# Mutations at the interface of a minibinder with acyl-CoA thioesterase I

The binder covers a surface of acyl-CoA thioesterase I from Pseudomonadota where a helix rich in glycine and basic residues lies beside loops carrying polar side chains and a phenylalanine.

Target sequence: MLVAAWQPAQAADAARTLLVVGDSLSAGFGLEPGQGWVALLQDRLEARGYGYRVVNASTSGDTTTGGLGRLPRALKLHQPAIVIIELGGNDGLRATPVALIRDNLAAMTRMAQDAGARVILAGLQMPPNYGERYTASFAAIYPAVAKTTGAAVIGFFMKDVALDPAMMQADGIHPNAAGQSRLLDNAWPVIEREIRALSGKR

Starting binder, 85 residues: QSLRDLLRQLRRKVIFFAIEIDSLFRILYRLLEEYREMRDNGDDDEDLDLAAREIRAIVEIIYQNFVDFLRRIAAIFRRMREALR

Predicted starting complex, target first:
């Protein structure tokens, strides 16, 4: 009877997990459920026939320090095959020293890799009004961590979103619903490449 | 920049902050309840340490959000005072 009425998927068919650890950009601040880019990612994975379940562990206001504190438990609970780290924006808005941001992202990356996951870093940039030195140093964090850890990187996650008022909420900080599909398009080539790399390994 | 525009900015910031901070407190309370249950169930010290680390991270996020909010509204009030000169 139990088998005929309800049987959850057996462990052998468990979908691989893609974990997103981000801030308000990934938590969907100001959006209706299902509008955020992470929800759209789940939809696209299904439409493309990839067997991934997306877990969104993003928290509005999070920093690389906060993410570093939350990541160990998320890795244990979800055992992800892929981790997307979308953090550093709030660190930058606070003018956090670049070395600390870089070291935290590298630590999170290595922690996720040690747990068996492939890592994707969502590259972020600061607005020009933070000064040329800080802005350049900040943008350089993501490729530098990728180089030292082997993580993949989305070069500029908010490309064609951050400076387009039609894609932004009234606060000028958070993308609106229209911006979400563009965030996904910016991330998708890297995400799909990593998924295919895992499939090619069996 | 008109006083009316500054007052509208201020109100918007307060509303967005209230929504965001309420969400963070809900997360914190859920984690605290989960931690208590783990202790009552005799979970491993390692699992309790991971949960405590997550709680401390959320508390720090809450603290930084308050700091950022106060800084931003102070800037708006400064502009309002200058607009009244």

The binder's first helix reaches target loop residues F29, S60 and D171. Its second runs along the target helix from K76 to G66 and continues toward target R94.

All structures are models, and every effect on binding is predicted from them, not measured. Each mutant is compared with the parent, the best design up to that point, and its mutations carry forward only if it becomes the new parent.

## 1. I27->K

Binder I27, on the first helix, only grazes target T59. The lysine mutant is favored by the calculation and becomes the parent. Its positive charge sits near that of target R70, which would ordinarily be a cost, so the contacts do not explain the gain.

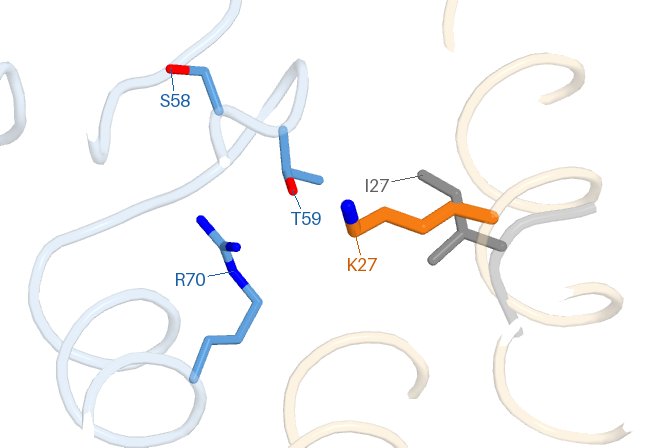
I27->K beside target S58, T59 and R70, with the old side chain in gray, the new one in orange and target residues in blue. Dashes in these pictures mark polar contacts in a single prediction; the text goes by what most predictions agree on, which may be fewer bonds.

## 2. A51->G + R53->T + R72->M

Binder A51 rests against target R73, and binder R72 brushes target L93. Binder R53 hydrogen-bonds to the target backbone at L68 and G69 while lying across G69 and P72. The calculation strongly disfavors this mutant, and no reliable binding arrangement emerges. Threonine is probably too short to replace the arginine's hydrogen bonds, and glycine may loosen the helix, but these effects cannot be separated.

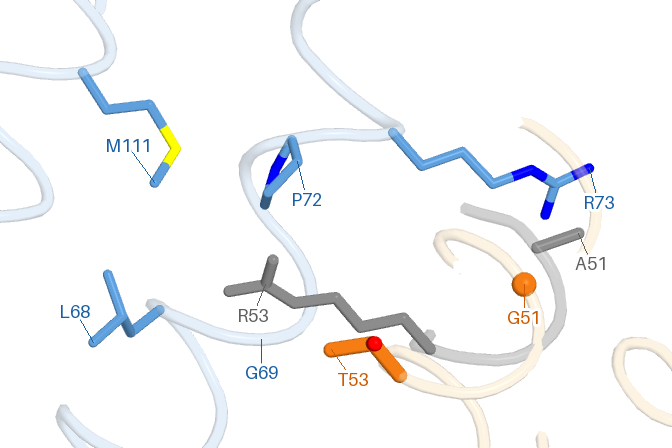
R53->T and A51->G near target L68, G69, P72 and R73.

## 3. Q64->Y

On the binder's second helix, Q64 makes marginal contact with target R94. Tyrosine here is disfavored. The ring settles against R94 and binder L50 gains contact with target P72, but binder R53 loses its own contact with that proline. The bulkier residue may shift the helix at a cost that outweighs the added packing.

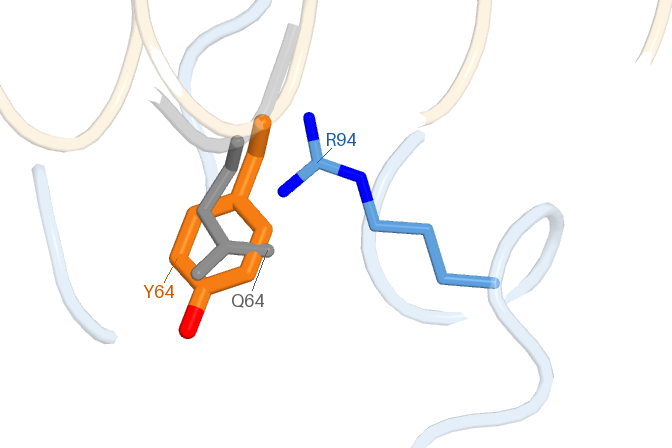
Q64->Y next to target R94.

## 4. K27->A

The parent's K27 holds its charge close to target R70. The calculation rates alanine about equally, so lysine stays. Alanine makes no persistent target contact, which suggests that the earlier gain owes more to removing isoleucine than to adding lysine.

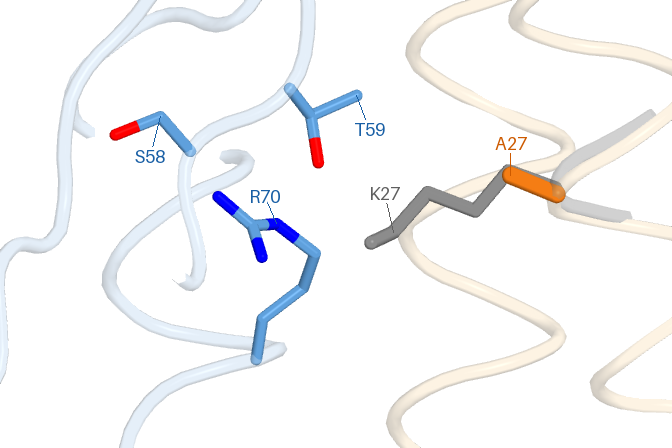
K27->A with target S58, T59 and R70.

## 5. I19->T + L50->V + E54->Q

Binder I19 contacts target F29, and binder L50 lies against target R73 and K76. Binder E54 leans on target R70 and forms a salt bridge with R73. The combination is heavily disfavored, leaving the binder's placement uncertain. Each change looks modest, but together they shrink two hydrophobic side chains and neutralize a paired charge, any of which could contribute.

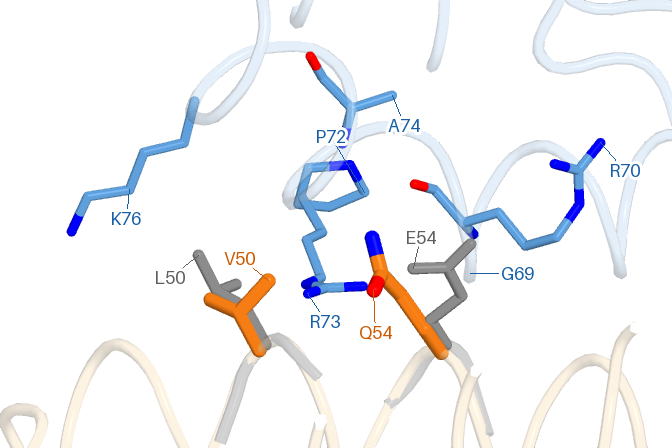
E54->Q and L50->V, overlaid on the parent's pose, near target R70, R73 and K76.

## 6. R53->F

Binder R53, which bonds to the target backbone at L68 and G69 and also touches P72, now changes alone. Phenylalanine is disfavored by a wide margin. It keeps only the contact with target G69. The ring cannot donate hydrogen bonds to backbone carbonyls, so this site probably needs arginine's polar tip and reach more than bulk.

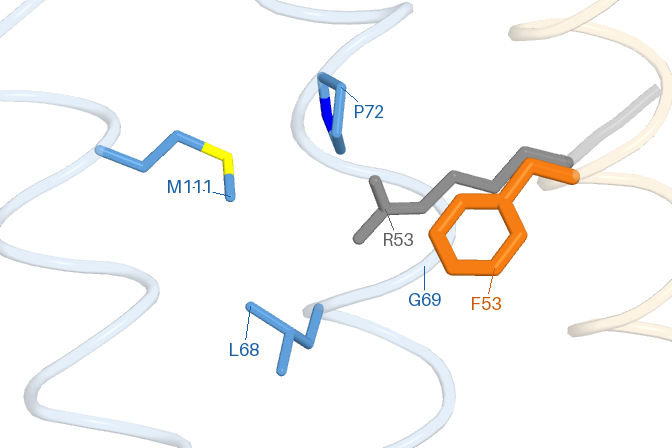
R53->F beside target L68, G69 and P72.

## 7. D47->W + R53->L + E54->H

Binder D47 and E54 form salt bridges with target K76 and R73, respectively, while binder R53 engages the target backbone. The calculation sharply disfavors replacing all three and finds no dependable docking position. Losing so much polar pairing along one helix is a plausible cause, although each mutation's share is unknown.

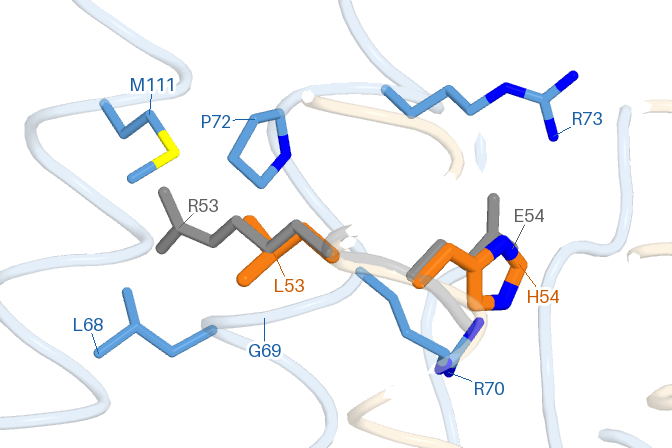
R53->L and E54->H, overlaid on the parent's pose, with target L68, G69, R70 and R73.

## 8. F16->Y + K27->Y + E54->R

Binder F16 touches target F29 and H174, binder K27 sits near target R70, and binder E54 pairs with target R73. This mutant is strongly disfavored, with no well-defined complex. Reversing the charge at binder position 54 would put an arginine beside the target's arginines, a likely source of repulsion, though the tyrosines may also interfere.

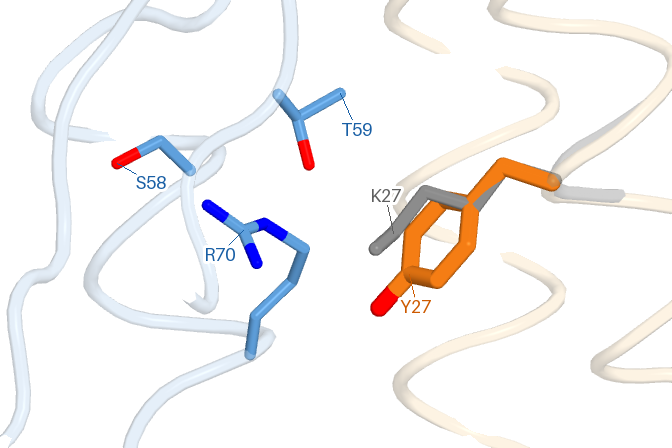
K27->Y, overlaid on the parent's pose, near target S58, T59 and R70.

## 9. E34->F

Binder E34 reaches from the first helix to form a salt bridge with target R73. This single mutation is heavily disfavored by the calculation, which can no longer place the binder with confidence. The acid appears important even with binder E54 available to the same arginine, although a poor fit of the ring could also matter.

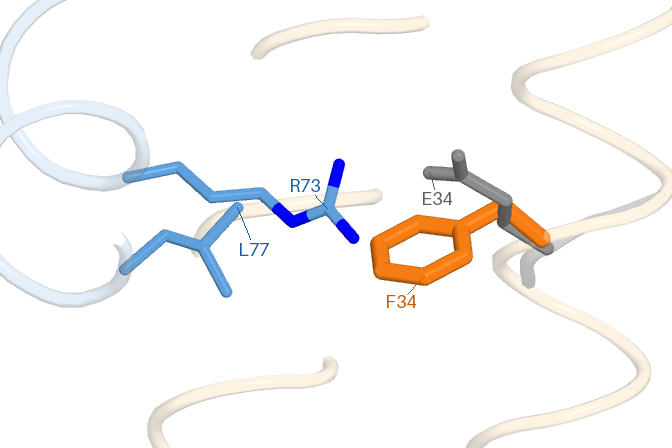
E34->F, overlaid on the parent's pose, beside target R73 and L77.

## 10. A57->Q

The methyl group of binder A57 sits against target G69. Glutamine is strongly disfavored. It spreads over target G66, G69 and R70, and binder E54 gains a salt bridge with R70. However, binder R53 loses its hydrogen bond to target L68 and its contact with P72, and binder I61 leaves target G66. A long polar side chain may sit poorly on this glycine surface and displace its neighbors.

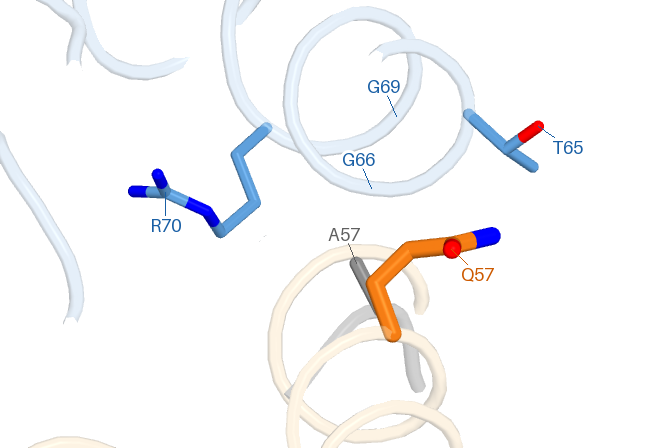
A57->Q facing target G66, G69 and R70.

## 11. R12->I

Binder R12 lies at the rim of the interface, scarcely reaching target A170. The calculation favors isoleucine, which is carried forward. It nestles against target A170 and D171. Binder F16 also gains contact with target Q169, binder E20 meets target F29, and binder N65 hydrogen-bonds to the backbone of target G61. A compact hydrophobic residue probably lets the first helix settle closer to the loops.

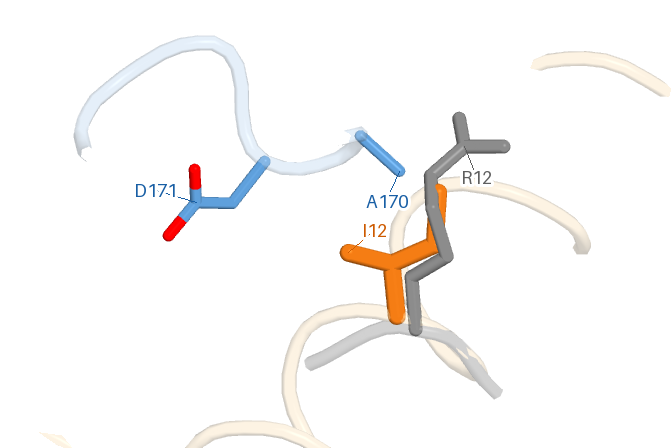
R12->I beside target A170 and D171.

## 12. S23->E + Y35->F + A57->I

Binder S23 and Y35 have no lasting target contacts, while binder A57 touches target G69. The triple mutant is favored and becomes the parent.

Binder E23 hydrogen-bonds to target S60 and touches F29, binder I57 covers target G66, G69 and R70, and binder F35 remains unengaged. Elsewhere, binder E54 gains a salt bridge with target R70, and binder K27 and Q64 gain packing while L50, I58 and I61 lose some. Isoleucine reaches the same residues as glutamine did, suggesting that this patch accepts added bulk if it is nonpolar. The gain cannot be assigned to one mutation.

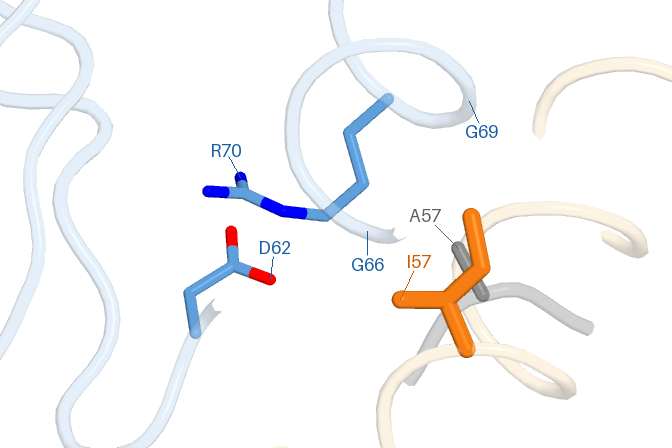
A57->I facing target G66, G69 and R70.

## 13. M38->G + I57->E + I61->R

Binder M38 skims target R73, binder I57 covers the patch around target G69, and binder I61 rests on target G61 and D62. The calculation disfavors this set by a large margin and yields no trustworthy placement. Burying new charges against glycines is probably costly, and the added glycine may also weaken the binder's first helix.

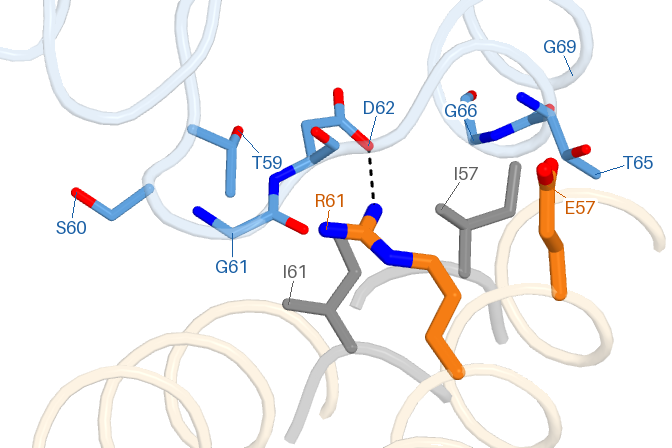
I61->R and I57->E near target G61, D62, G66 and G69.

## 14. L7->I + E20->M + A51->V

Binder L7 has no regular target partner, binder E20 lies against target F29 and S60, and binder A51 contacts target R73. Together the mutations are favored by the calculation, and all three are kept.

The new residues have the same partners as the old. Binder K27 no longer sits close to target R70, while salt bridges from binder E46 to target K76 and from binder E54 to target R70 disappear. Methionine may suit the target's F29 ring better than a carboxylate does, but its contribution is not isolated.

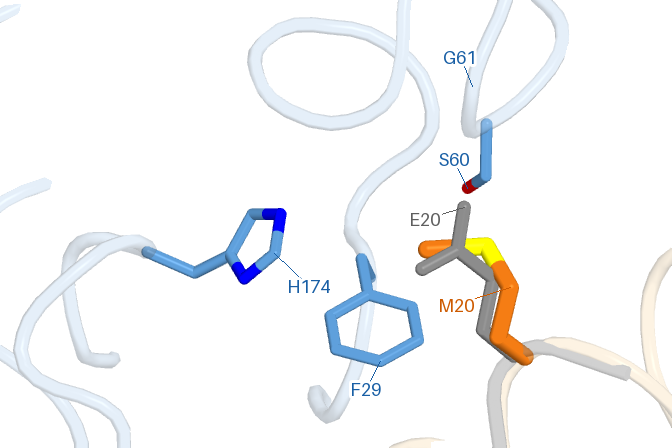
E20->M among target F29, S60, G61 and H174.

## 15. F16->I

In the parent, binder F16 spans target F29, Q169, A170 and D171. The isoleucine mutant is disfavored. It still reaches target F29 and D171 but loses Q169 and A170, suggesting that the ring's breadth matters as well as its hydrophobicity.

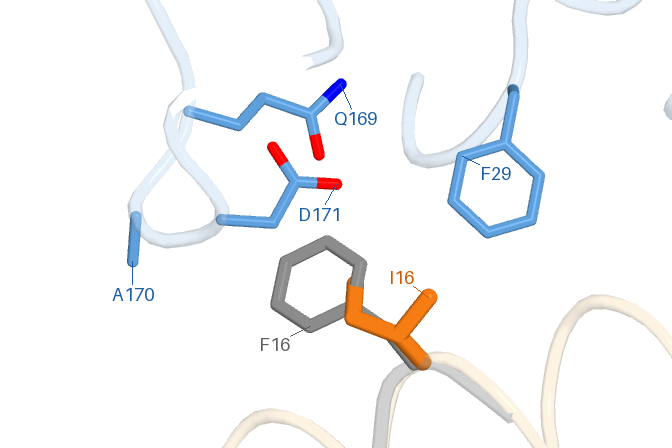
F16->I with target F29, Q169, A170 and D171.

## 16. I61->R

Binder I61, resting on target G61 and D62, is now mutated by itself. The calculation disfavors arginine. It touches target G61 and hydrogen-bonds to its backbone, but brings positive charge near target R94, which loses its salt bridge with binder D68. The electrostatic cost probably exceeds the value of the new bond.

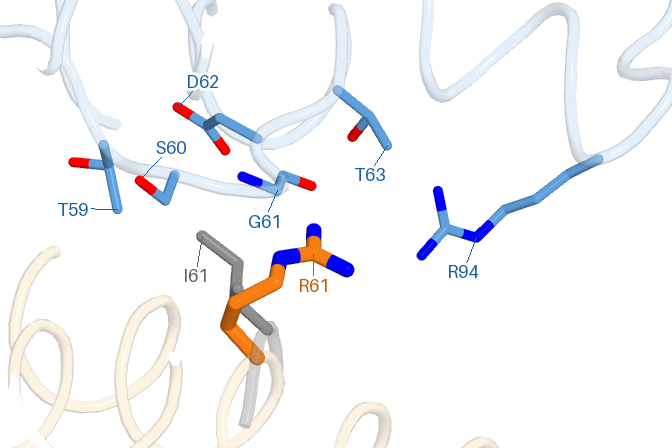
I61->R near target G61, D62 and R94.

## The best design and what the target wants

Mutant 14 is the best overall and is strongly favored over the starting binder, with a confidently modelled interface. It carries L7->I + R12->I + E20->M + S23->E + I27->K + Y35->F + A51->V + A57->I.

Final sequence: QSLRDLIRQLRIKVIFFAIMIDELFRKLYRLLEEFREMRDNGDDDEDLDLVAREIRIIVEIIYQNFVDFLRRIAAIFRRMREALR

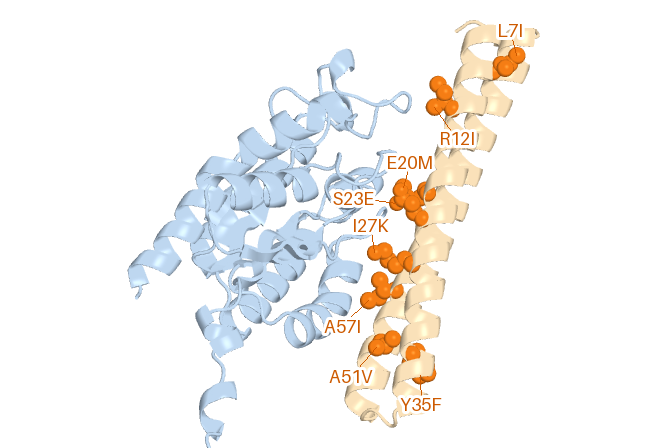
The final complex, with the target in pale blue, the binder in pale orange and side chains that differ from the start as orange spheres.

Against the target loops bearing F29 and Q169 to D171, the predictions favor a hydrophobic binder face: isoleucine at 12 and a broad aromatic ring at 16, accompanied by I19 and M20. Binder E23 adds a hydrogen bond to target S60, though the evidence for positions 19, 20 and 23 comes only from combined mutations. At binder position 27, lysine and alanine fare about equally.

Along the target helix, the predictions favor acids at binder positions 34 and 54 for target R73, and at 47 for target K76, with only 34 tested alone. Binder L50 and V51 supply packing beside these pairs. The target's G61, G66 and G69 are best matched by nonpolar residues at binder positions 57 and 61. Arginine is preferred at binder position 53, although the final model shows it only resting on target G69.

The predictions argue against removing those acids or that arginine, placing glutamine or a charge over the glycine surface, and bringing a bulky ring or positive charge toward target R94. An added contact is not enough to make a mutant favored, particularly when it displaces existing ones.